Interviewer: The target is the CRISPR system Cms protein Csm2, from Negativicutes.

Target sequence: MSTNLVDKAQSVIPSLMQDNRGDIKLKANQIRKFLSAVTTLTNKVNRYKMKHPHEKTLPDDLAAQVQYLRVKMAYQAGRDKAVKDFVEKAQLDAVICGIKNSIETYEKFARYMEALVAYHKYYGGKD

Starting minibinder: GGEHLYRMKLQAEEMHRRARRHLLASIAAVAAEGTDDNRLQARESAEAYKEMGELLAEIRRDLREWEREDRRRNGQ

Backbone model:
């Protein structure tokens, strides 16, 4: 049972596929590629919030861009077993699907991605 | 396999079309009112359109390779 997504990120990273030397197979550039896409999208969400401070939902175009991430992740997962392992254990498809158009849920997801990258580095994930 | 790549291609094509529409709308916004915010939105929309186009190109390449392999395997 996960109490929150930050705790989930801490448990996910040490569970990832390891090589024969015990190093996490997922490379830092692979996970940072996903974080970079999320950061770009977060900047767009923040700009939208500034213009519409009382709105709790994303406009259709931003909500669609959030769902883009699922295709990008599924494609990379199909090309690389370490990425597939990560996407599945972090449950990223389900997490992103559950955002729908909720700004609050999007922001929780963005913090989850940041936590995953931070814990990947903490547990010795390499380039 | 090929069916998975084909479905991903269709999804990426839809997303690429949406990114193009958003870019065109953001360019129109700059033309109507050239604020710093509108110019930034147009730049970010162009980056999103390019990124989605690159993803689509990758998927198309993989699908073409799969199709060539399938044709060879099935005695063409």
């Amino acid at each position: 049972m996960s109490t929150n997504l930050v705790d989930k990120a801490q448990s996910v990273i040490p569970s990832l596929m390891q090589d024969n030397r015990g190093d996490i197979k997922l490379k830092a550039n692979q996970i940072r590629k996903f974080l970079s896409a999320v950061t770009t999208l977060t900047n767009k969400v923040n700009r939208y919030k500034m213009k519409h401070p009382h709105e709790k939902t994303l406009p259709d175009d931003l909500a669609a861009q959030v769902q883009y991430l699922r295709v990008k992740m599924a494609y990379q997962a199909g090309r690389d077993k370490a990425v597939k392992d990560f996407v599945e254990k972090a449950q990223l498809d389900a997490v992103i699907c559950g955002i729908k158009n909720s700004i609050e849920t999007y922001e929780k997801f963005a913090r989850y991605m940041e936590a995953l990258v931070a814990y990947h580095k903490y547990y010795g994930g390499k380039d | 396999g090929g069916e998975h790549l084909y479905r991903m291609k269709l999804q990426a094509e839809e997303m690429h079309r949406r990114a193009r529409r958003h870019l065109l709308a953001s360019i129109a916004a700059v033309a109507a009112e050239g604020t710093d915010d509108n110019r930034l939105q147009a730049r970010e929309s162009a980056e999103a359109y390019k990124e989605m186009g690159e993803l689509l190109a990758e998927i198309r390449r993989d699908l073409r390779e799969w199709e060539r392999e399938d044709r060879r395997r099935n005695g063409q």

Designer: All structures and binding effects here are computed predictions, not laboratory measurements.

Interviewer: Would a binder with E44N and M52I be preferred over the starting design, our template?

Designer: No, neither is predicted to bind better. On binder helix 2, E44 forms a salt bridge with target R47, whereas the neutral N44 only grazes target K44 and R47. Both methionine and isoleucine at 52 rest against target Y68. Binder H4 and L5 gain contacts, which may offset the lost bridge.

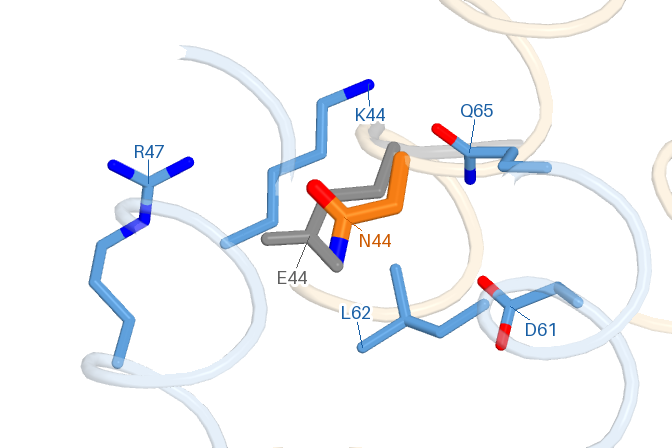
E44N near target K44, R47 and Q65, with the old side chain overlaid in gray, the new one orange and target residues blue. Each close-up shows one of several predicted models, with close polar atoms joined by dashes; the text counts only contacts that most of the models share.

Interviewer: Would A19M bind better or worse than the template?

Designer: About the same, as modelled. On helix 1, a backbone hydrogen bond to target Y68 gives way to packing against target Q65 and Y68, apparently an even trade.

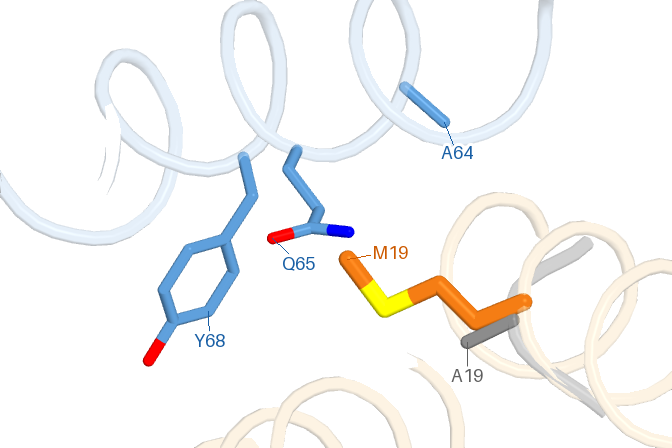
A19M beside target A64, Q65 and Y68.

Interviewer: Assess whether D37Y damages binding.

Designer: It doesn't; predicted binding is stable. Aspartate and tyrosine both lie against target K51 from helix 2, and the ring finds no additional partner.

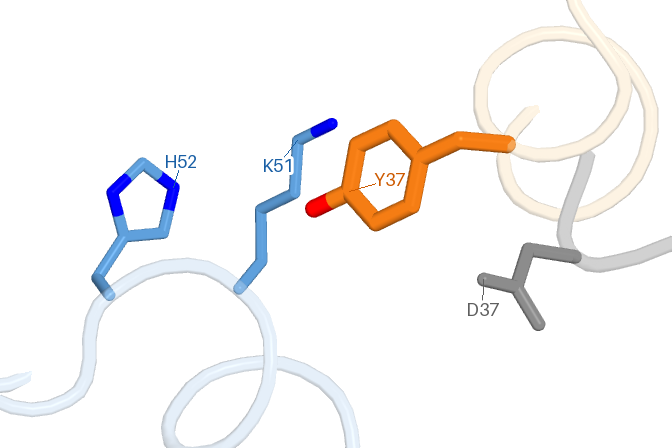
D37Y beside target K51 and H52.

Interviewer: How do N38D and L55W together change affinity?

Designer: They are predicted to lower it. On helix 2, N38 has no steady contact, while L55 nestles against target K72 and Y75. Tryptophan may be too bulky there, but the design cannot be placed reliably, and neither substitution is tested alone.

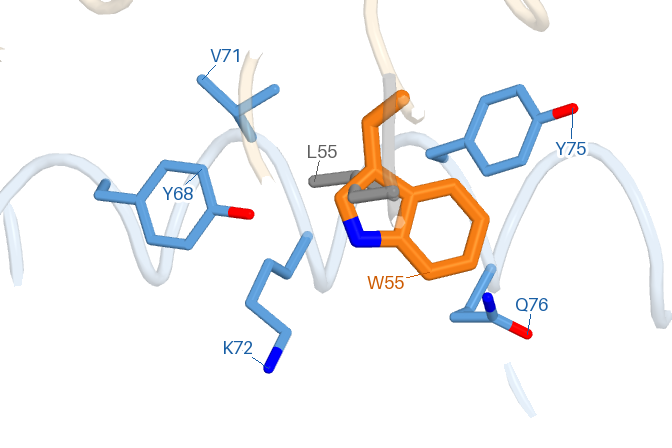
L55W among target Y68, V71, K72 and Y75.

Interviewer: Is I59W predicted to be the better binder?

Designer: No, predicted worse. Binder I59, on helix 2, sits against target Y75. The variant's binding position is uncertain, so crowding by the large indole ring is only an inference.

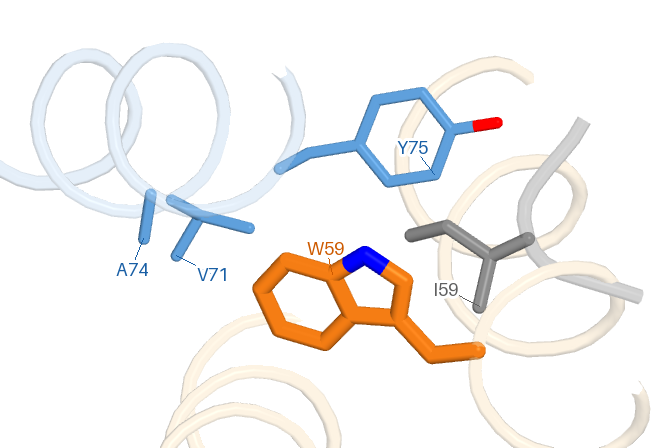
I59W near target V71, A74 and Y75.

Interviewer: Verdict on L55R?

Designer: Detrimental, by prediction. No dependable complex emerges, but arginine would put a positive charge beside target K72 and replace the leucine's nonpolar surface against target Y75.

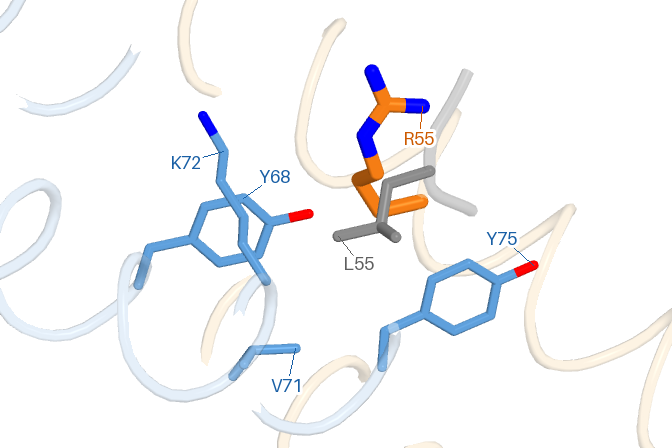
L55R among target Y68, V71, K72 and Y75.

Interviewer: Would E51L be preferred over the template?

Designer: Yes, it is predicted to bind far better, and it becomes the template. E51, on helix 2, has no lasting partner, whereas leucine packs against target Y68. Binder L55 also gains target Y68 and V71, and binder M15 gains target Q67, although binder D37 stops packing against target K51. Replacing a charge with hydrocarbon probably extends the nonpolar patch around the tyrosine ring.

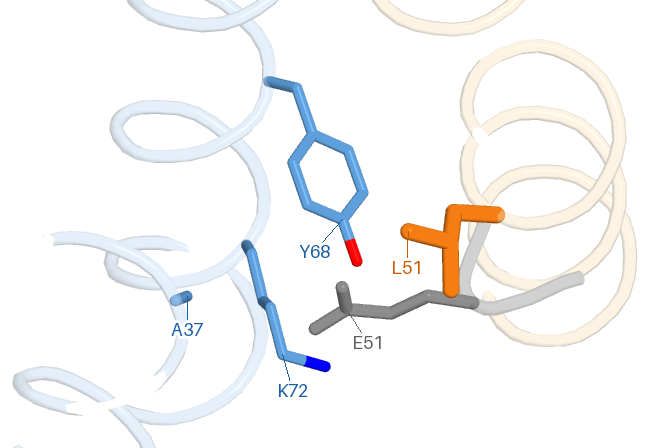
E51L beside target Y68 and K72.

Interviewer: Would L40I with L55K bind better or worse?

Designer: Far worse, as computed. In the template's helix 2, L40 just brushes target R47, while L55 touches target Y68, V71, K72 and Y75. The variant has no trustworthy placement. A charge in that cluster is the likelier cause, given L55R, but L40I may contribute.

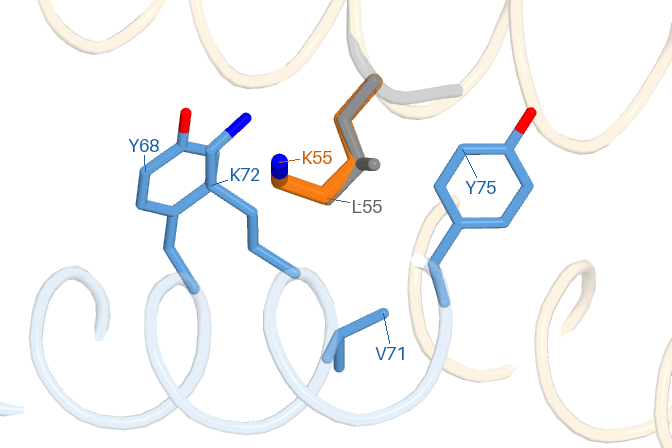
L55K overlaid on the template's pose, with target Y68, V71, K72 and Y75.

Interviewer: Assess whether I59L damages binding.

Designer: It does; predicted binding suffers. Leucine still meets target Y75, but binder E58 loses its backbone hydrogen bond to that tyrosine, and binder R18 no longer packs against target A64. Isoleucine's branching may seat the binder better.

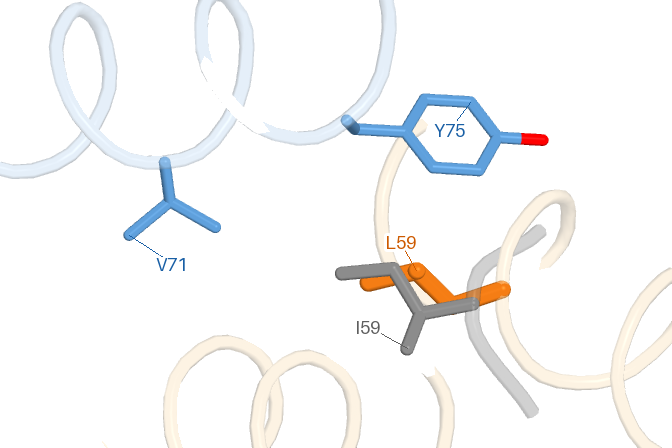
I59L beside target V71 and Y75.

Interviewer: How does M52L change affinity?

Designer: It is expected to lower it sharply. Binder M52 lies across target A64, Q65 and Y68, and the leucine design finds no convincing pose. Shape may matter more than hydrophobicity alone. Isoleucine is tolerated alongside E44N on the earlier template, so methionine need not be the only fit.

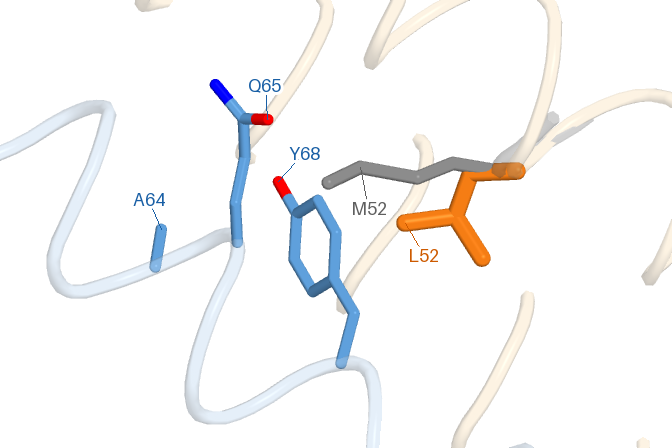
M52L among target A64, Q65 and Y68.

Interviewer: Is D37Q predicted to be the better binder?

Designer: No, predicted worse. In this template, D37 forms a salt bridge with target K51, and glutamine keeps contact without the charge pairing. That may explain the contrast with D37Y, where the aspartate being replaced only packs against the lysine.

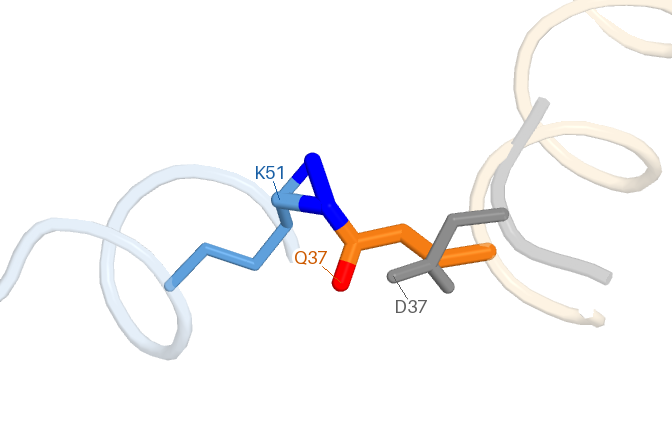
D37Q beside target K51.

Interviewer: Verdict on L51D?

Designer: Detrimental, as modelled. Aspartate gives up the leucine's packing against target Y68 and scarcely reaches target K72. Binder L55, M15 and H22 lose packing with target Y68, Q67 and D60 respectively, though binder D37 regains it with target K51. Both acidic residues at 51 fare worse than leucine, suggesting that the ring favors a nonpolar neighbor.

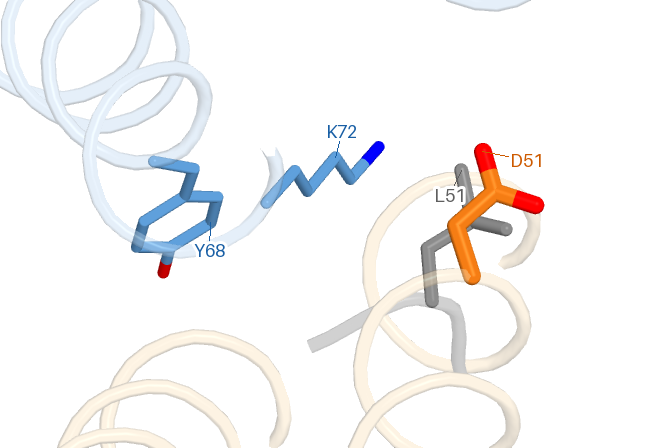
L51D beside target Y68 and K72.

Interviewer: Would Q11E be preferred over the template?

Designer: Yes, it is predicted to bind better and is carried forward. On helix 1, glutamate keeps glutamine's packing against target V71 and adds a salt bridge with target R70. Nearly the same shape now carries a complementary charge, which plausibly explains the gain.

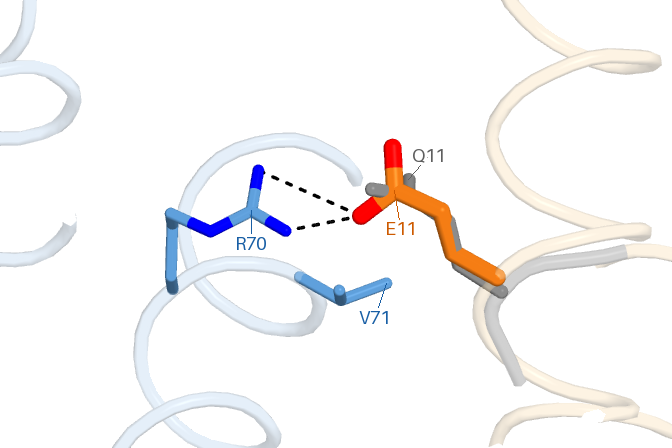
Q11E beside target R70 and V71.

Interviewer: Would M8L bind better or worse?

Designer: Better, by prediction, so it joins the template. Both side chains rest on target A74 and Y75 from helix 1. Nearby, binder H4 gains packing and a hydrogen bond to the backbone of target A74, and binder L5 reaches target Y75. The shorter leucine may let this end of the helix settle closer.

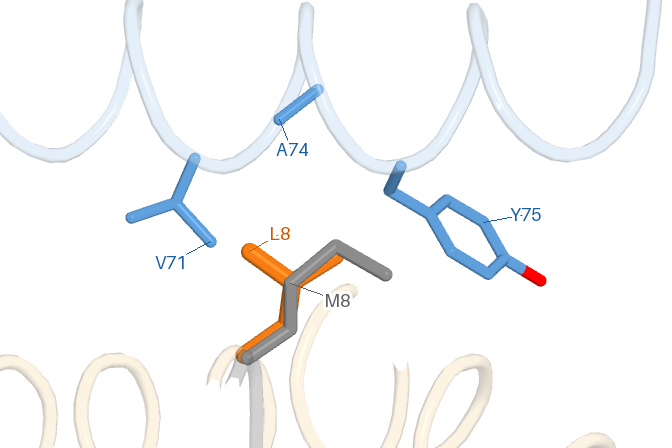
M8L near target V71, A74 and Y75.

Interviewer: Assess whether H4V damages binding.

Designer: It doesn't; computed binding holds steady, and the template keeps H4. Valine loses the histidine's hydrogen bond and packing with target A74, so those contacts at the start of helix 1 seem to contribute little.

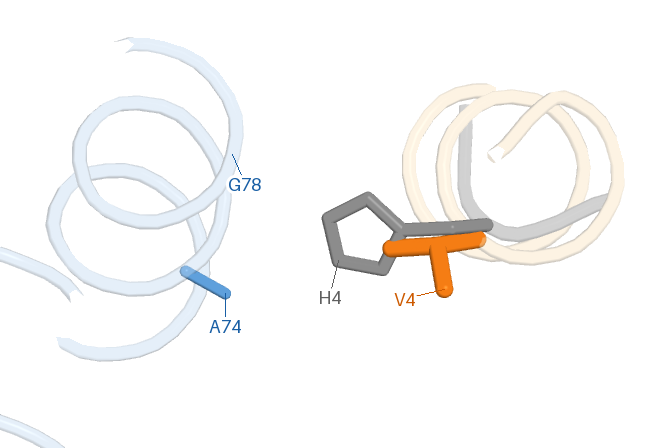
H4V near target A74 and G78.

Interviewer: How do M15L and R18K together change affinity?

Designer: They are predicted to raise it, and both enter the template. On helix 1, L15 keeps methionine's contacts with target Q67, Y68 and V71 and adds target A64. Binder R18 forms a salt bridge with target D60 and packs against target A64, whereas K18 only skims them. Leucine's packing may outweigh the lost bridge, but neither substitution can be credited alone.

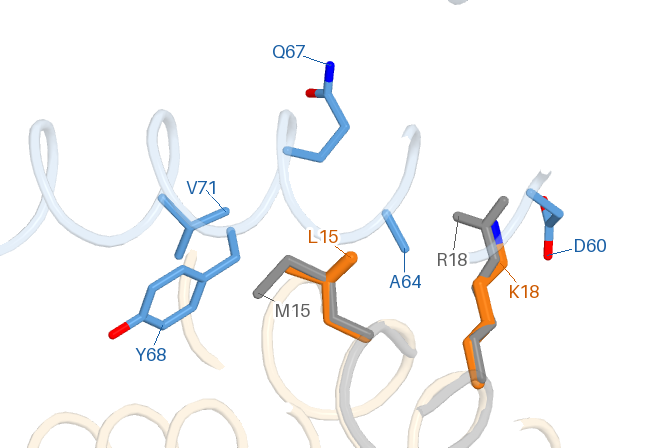
M15L and R18K with target D60, A64, Q67, Y68 and V71.

Interviewer: Which design ranks best overall?

Designer: The one combining M8L, Q11E, M15L, R18K and E51L. It is predicted to bind far better than the start, with a confidently modelled interface.

Its sequence: GGEHLYRLKLEAEELHRKARRHLLASIAAVAAEGTDDNRLQARESAEAYKLMGELLAEIRRDLREWEREDRRRNGQ

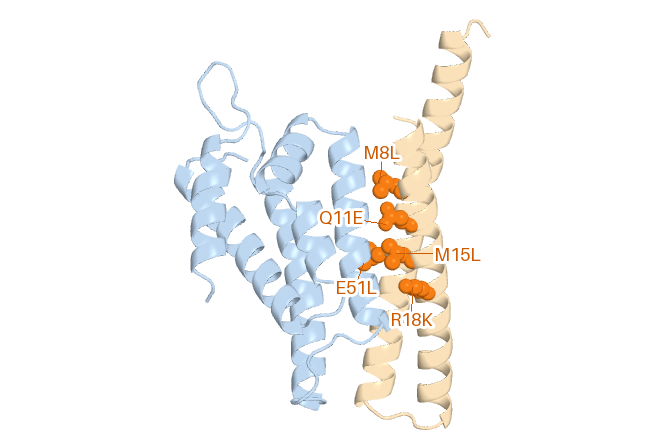
The whole complex, with the target pale blue, the binder pale orange and side chains that differ from the start as orange spheres.

Interviewer: What does this target want from a binder?

Designer: The predictions favor nonpolar side chains from both binder helices covering the target's helical surface at A64, Y68, V71 and Y75. That means leucine at binder positions 8, 51 and 55, methionine at 52, isoleucine at 59, and leucine at 15, at least when paired with K18.

Around that core, they favor acidic residues facing the target's positive charges, notably binder E11 with target R70 and binder D37 with target K51. Binder E44 and D62 also pair with target R47 and R79, though their individual worth is untested. Binder positions 4 and 19 tolerate the substitutions tried.

The predictions argue against acidic residues at binder position 51, positive charge at 55, and tryptophan at 59 and possibly 55. Even leucine is disfavored at 52 and 59, so each core position appears to need a fitting shape as well as a nonpolar side chain.